# Designing a minibinder for a halobacterial helix-turn-helix regulator

A tyrosine on one of the target's helices offers a binder both an aromatic ring and a hydrogen-bonding hydroxyl. Charged residues and a valine-bearing loop share the site with it. The target is a helix-turn-helix transcriptional regulator from Halobacteria, or possibly one domain of it.

Target sequence: MQWLQSGRRRDLCVVLASAGELRGQQLKSQLESRYETRLEPRSFYDSLSALVEAGLVEKRTEGVHDVYVLTDDGEKRLREHYEWVRNCLEEGS

Starting minibinder, 86 residues: SLKAELAEVLKNRIAELKAKKYLSSEDEFRDWAADQLDALMEKYGIKKLSKKDTKELAAMIKKAAKEYKKWLKKEEAKQAAEEENN

The two are predicted to dock like this:
Amino acid sequence: MQWLQSGRRRDLCVVLASAGELRGQQLKSQLESRYETRLEPRSFYDSLSALVEAGLVEKRTEGVHDVYVLTDDGEKRLREHYEWVRNCLEEGS
Amino acid sequence: SLKAELAEVLKNRIAELKAKKYLSSEDEFRDWAADQLDALMEKYGIKKLSKKDTKELAAMIKKAAKEYKKWLKKEEAKQAAEEENN
């Protein structure tokens, strides 16, 4: 349960790094497809808001839509996590 | 019209959220509302909004979201006060 909530913040950053920018419902839909389950909307938006408050994700308004994009700090932190994962896997090969 | 229908959809949604005491966020409401506009555009075969219509509809959504946020803030404060008094 808590791993999924922590992994959700990380996975949100991964999806944004791949897509560039997404609307909130598009981001939610992509996570739901990855997890093969529905995400509670309040819990999802709390996670997204926490990333914005931490400066890892930026919310911008484009026309009628809010879009979310990974910040420089968010990308840096994601790359550090990737490096750690990659090193662990390579040590195990 | 698309504008009149969106206005009614937003009004009805706010009434529903208040009745259910749904405590989420202004951001969820804004995203939902913008998606409803997309759905209405598809229903009416409208591929692109004019710049003027975009500004007007964005302002409509923003106004409705602020109304929800105002209610949400009041409801959250009310529940917090009840917890402290118990």

All structures and binding effects here are computed, with none measured by experiment.

The binder's second helix meets target Tyr45, Val64 and their polar neighbours, while its third reaches target Gly63 and Val64. Each step mutates the baseline, meaning the best design so far.

## Step 1

Problem: Binder Leu23, in a loop, grazes target Arg42. What does L23G do?

Solution: Predicted binding is about the same, and the baseline stays. Glycine also grazes Arg42, suggesting that the leucine side chain adds little.

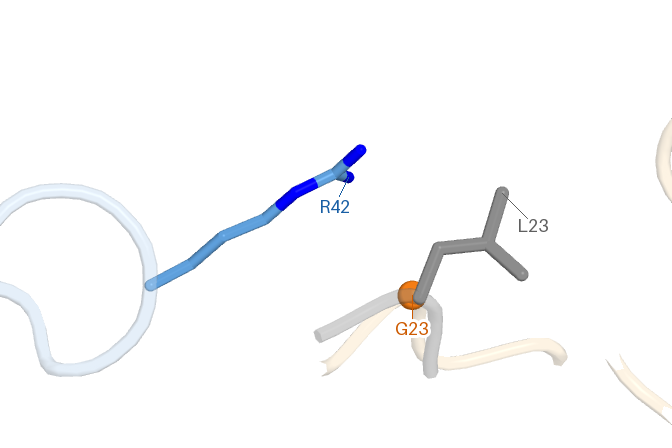
L23G near target Arg42, with the old side chain gray, the new one orange and target residues blue. Here and below, any dashes link polar atoms that lie close in one sampled model; some don't hold up in repeat predictions, and the text doesn't count them.

## Step 2

Problem: Binder Asp31 lies against target Tyr45 and hydrogen-bonds to it. Binder Asp38 forms a salt bridge with target Arg23 and a hydrogen bond with His65. How does D31G+D38L fare?

Solution: It is a far poorer predicted binder and is dropped. Gly31 only brushes target Gln25, and Leu38 rests against His65. The lost polar bonds probably matter, though the two effects cannot be separated.

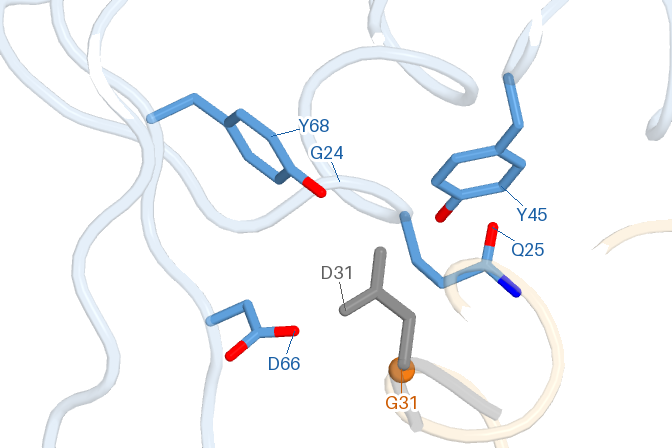
D31G with target Gln25, Tyr45, Asp66 and Tyr68.

## Step 3

Problem: In the second helix, binder Arg30 forms a salt bridge with target Asp66. What follows from R30W?

Solution: The variant is expected to be a weaker binder and is set aside. Tryptophan hydrogen-bonds to the backbone of target Val64, which apparently cannot make up for the lost charge pair.

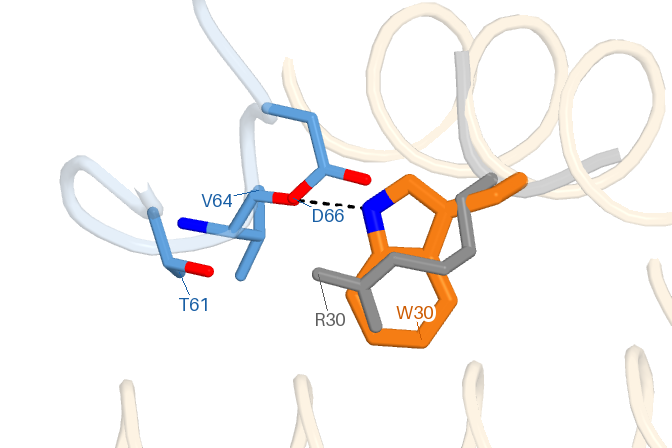
R30W with target Thr61, Val64 and Asp66.

## Step 4

Problem: Binder Asp31 bonds to target Tyr45, and binder Thr54, in the third helix, touches target Gly63. What about D31F+T54F?

Solution: A much weaker binder is expected, so neither mutation stays. The complex cannot be modelled reliably; either bulky ring might crowd the interface.

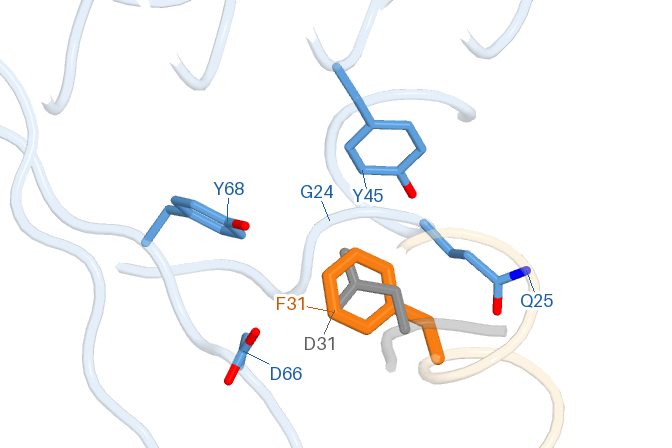
D31F with target Gln25, Tyr45, Asp66 and Tyr68.

## Step 5

Problem: Binder Ala58, in the third helix, sits against target Val64. How does A58L compare?

Solution: It is a better predicted binder and becomes the baseline. Leucine keeps the Val64 contact and also reaches target Thr61, probably burying more nonpolar surface.

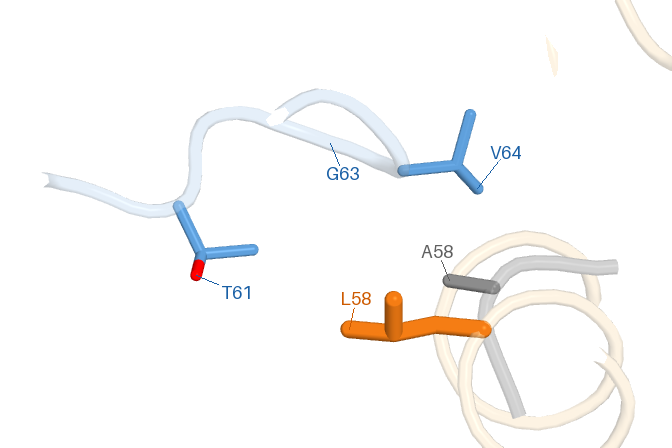
A58L with target Thr61, Gly63 and Val64.

## Step 6

Problem: Binder Arg30 pairs with target Asp66. What happens with R30Y?

Solution: This far poorer predicted binder is discarded. Its placement is uncertain. Tyrosine, like tryptophan, lacks the positive charge, although that alone does not explain the larger setback.

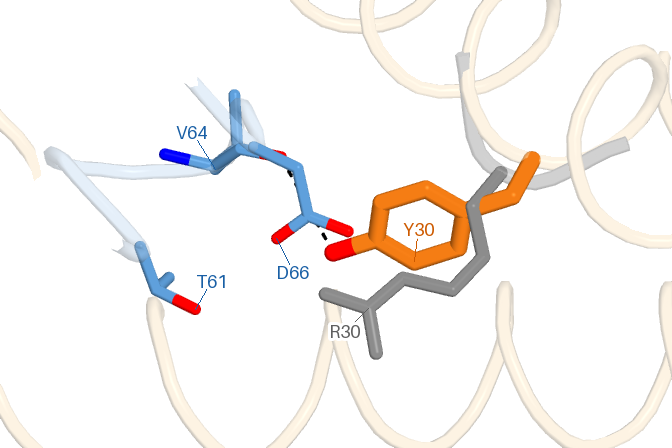
R30Y with target Thr61, Val64 and Asp66.

## Step 7

Problem: Binder Asp27 touches target Tyr45 and forms a salt bridge with Lys59, while binder Arg30 pairs with target Asp66. What does D27S+R30L do?

Solution: It is expected to be a much weaker binder, and the baseline holds. No dependable binding arrangement emerges, plausibly because both charge pairs are removed together.

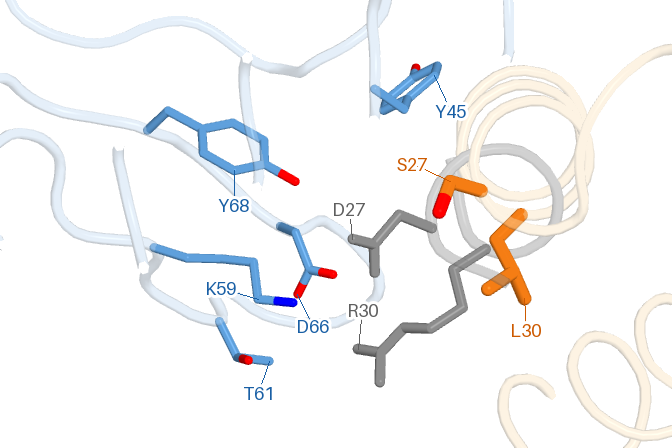
D27S+R30L with target Tyr45, Lys59 and Asp66.

## Step 8

Problem: Binder Asp35, in the second helix, lightly contacts target Arg23, Gln25 and His65. How does D35N fare?

Solution: A stronger binder is expected, so D35N joins the baseline. Asparagine still brushes Gln25 and His65. Removing a charge from this acidic helix may help, but the contacts offer no clear explanation.

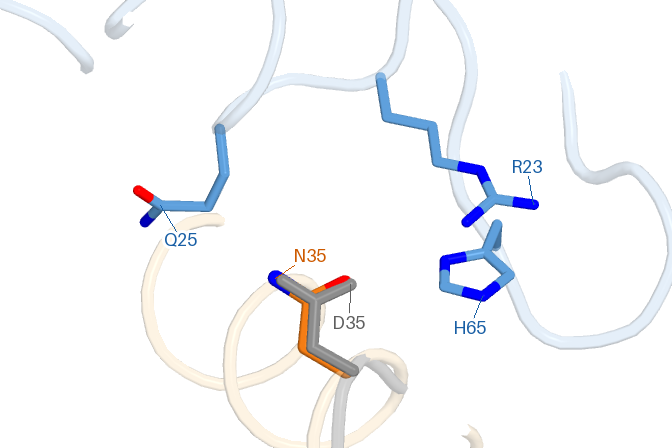
D35N with target Arg23, Gln25 and His65.

## Step 9

Problem: Binder Tyr22, in a loop, skims target Pro41, and binder Ala34 nestles against target Val64 and His65. What comes of Y22F+A34L?

Solution: The variant is a far poorer predicted binder and is dropped. Its position on the target is unresolved. Leucine may be too large for alanine's space, though neither mutation is tested alone.

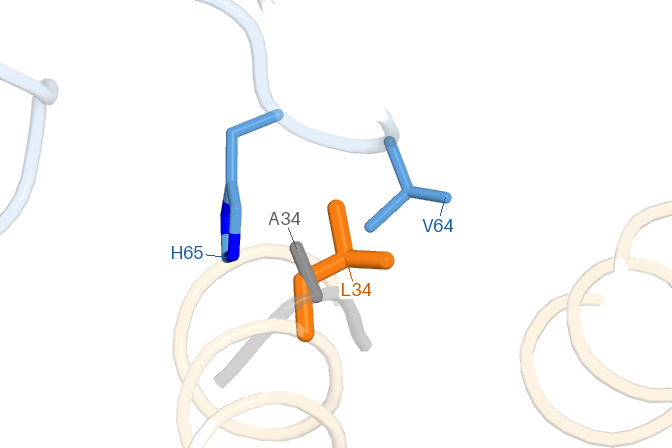
A34L with target Val64 and His65.

## Step 10

Problem: Binder Asp27, in the second helix, contacts target Tyr45 and Lys59, close to the like charge of target Asp66. What does D27G do?

Solution: It is a poorer predicted binder, so Asp27 stays. Glycine scarcely reaches Tyr45, and binder Leu58 loses target Thr61. Binder Arg30 gains contacts with target Val64, His65 and Asp66, seemingly too little to offset these losses and the missing Lys59 salt bridge.

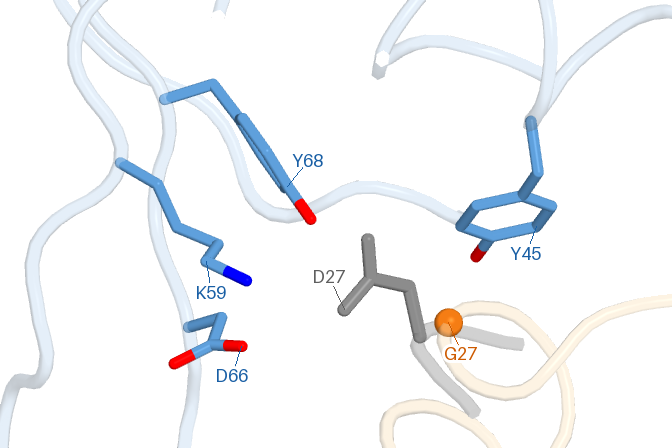
D27G with target Tyr45, Lys59 and Asp66.

## Step 11

Problem: Binder Ser24, in a loop, grazes target Arg42, while binder Leu72, in the third helix, has no lasting target contact. What about S24G+L72V?

Solution: This is expected to be a stronger binder, and both mutations enter the baseline. Each new residue touches Arg42 only faintly, leaving it unclear which helps or why.

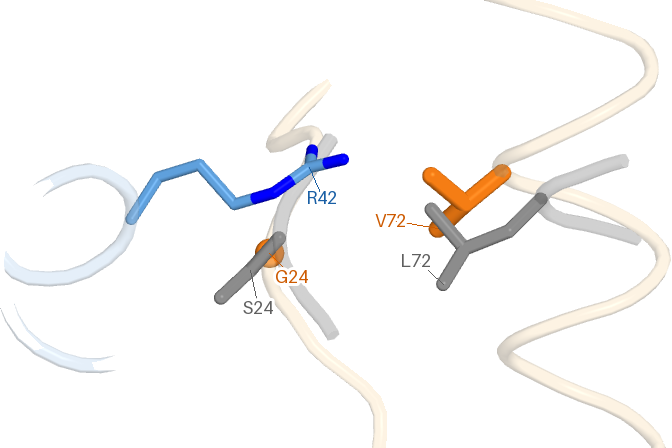
S24G+L72V with target Arg42.

## Step 12

Problem: The backbone of binder Leu23 now hydrogen-bonds to target Arg42. How does L23E compare?

Solution: Predicted binding hardly changes, and leucine stays. The bond persists, and binder Ser25 gains contact with target Tyr45. An interaction through the backbone probably depends little on the side chain.

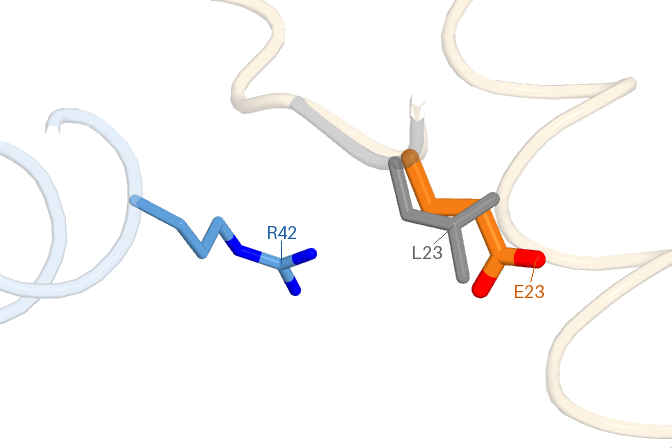
L23E with target Arg42.

## Step 13

Problem: In this baseline, binder Asn35 brushes target Arg23, Gln25 and His65. What follows from N35H?

Solution: It is a comparable predicted binder and is not adopted. Histidine skims only His65. Both side chains are largely neutral, consistent with charge mattering more than shape here.

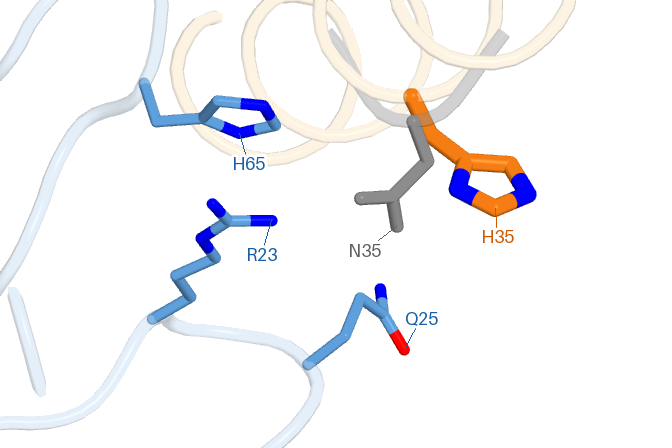
N35H with target Arg23, Gln25 and His65.

## Step 14

Problem: Binder Asp27 meets target Tyr45 and Lys59, and binder Ala34 meets target Val64 and His65. How does D27A+A34E fare?

Solution: A much weaker binder is expected, leaving the baseline in place. The variant cannot be placed with confidence. Alanine cannot form the Lys59 salt bridge, and glutamate may crowd Val64; either could contribute.

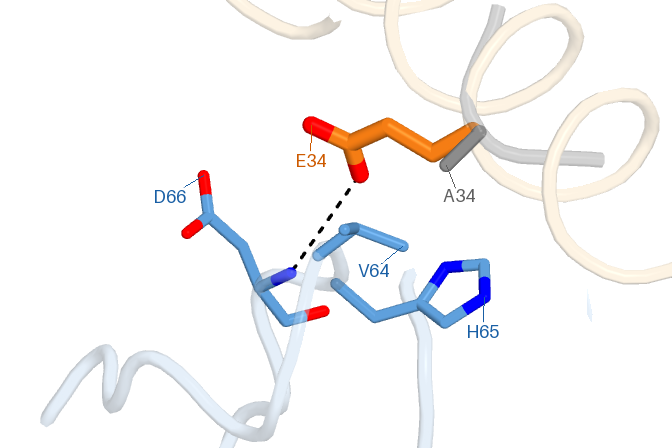
A34E with target Val64, His65 and Asp66.

## Step 15

Problem: Binder Asp31 hydrogen-bonds to target Tyr45 and sits near target Asp66, another acid. What does D31H do?

Solution: It is a far poorer predicted binder and is rejected. Histidine lies against target Gln25 and loses the Tyr45 contacts. This single mutation suggests that aspartate's fit with the tyrosine outweighs any repulsion, in keeping with steps 2 and 4.

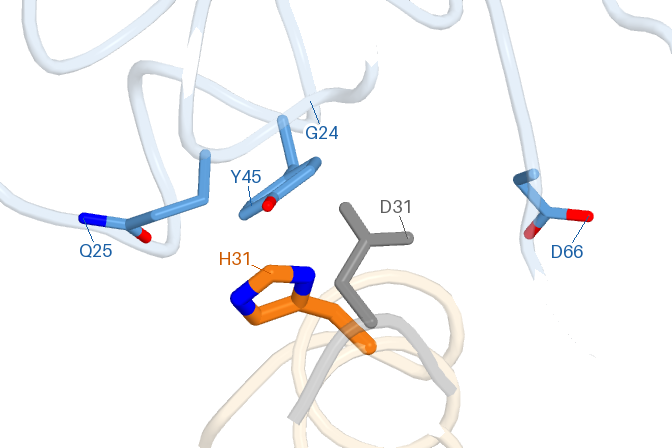
D31H with target Gln25, Tyr45 and Asp66.

## Step 16

Problem: Binder Thr54 rests against target Gly63. What happens with T54E?

Solution: Expected binding is similar, so threonine remains. Glutamate keeps the Gly63 contact, suggesting room for a longer polar side chain.

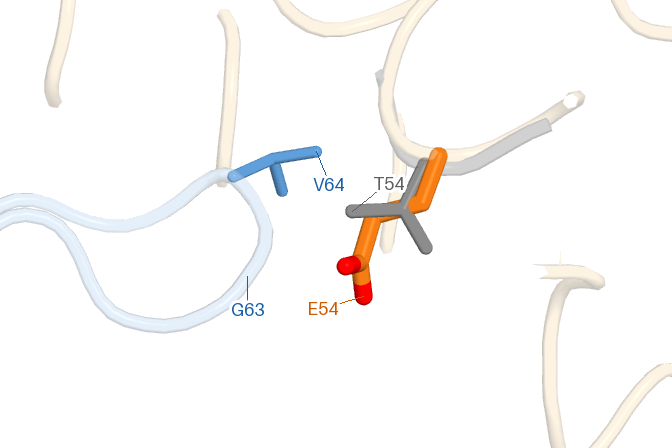
T54E with target Gly63 and Val64.

## The final design

The best design carries S24G+D35N+A58L+L72V and is expected to be a much stronger binder than the start. Its confidently modelled interface retains the original core and also engages target Arg42, through the backbone of binder Leu23 and a salt bridge from binder Glu76.

Final sequence: SLKAELAEVLKNRIAELKAKKYLGSEDEFRDWAANQLDALMEKYGIKKLSKKDTKELLAMIKKAAKEYKKWVKKEEAKQAAEEENN

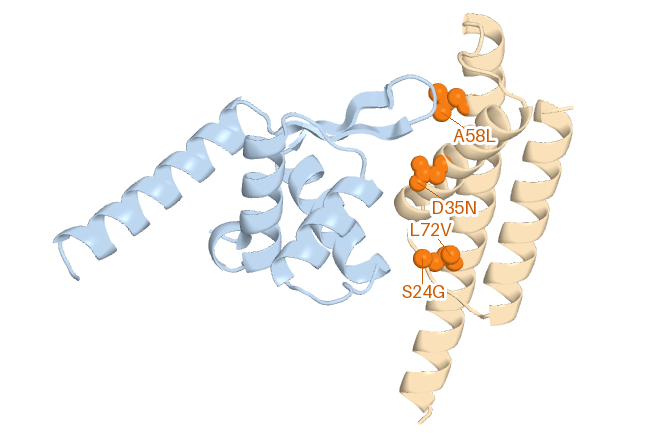
The final complex, with the target pale blue, the binder pale orange and side chains that differ from the start as orange spheres.

## What this target wants

The predictions favor a second helix with matched polar partners: binder Asp31 for target Tyr45, Arg30 for target Asp66, and Asp27 for target Lys59. A small Ala34 beside target Val64 and an acidic Asp38 facing target Arg23 also look worth keeping, though that evidence comes only from paired mutations.

Around this core, they favor leucine at binder position 58, a neutral polar residue at 35, and Gly24 together with Val72. Binder positions 23 and 54 tolerate some change. The predictions argue against aromatic rings at binder positions 30 and 31, against stripping the side chain from 27 and, more tentatively, against adding bulk at 34.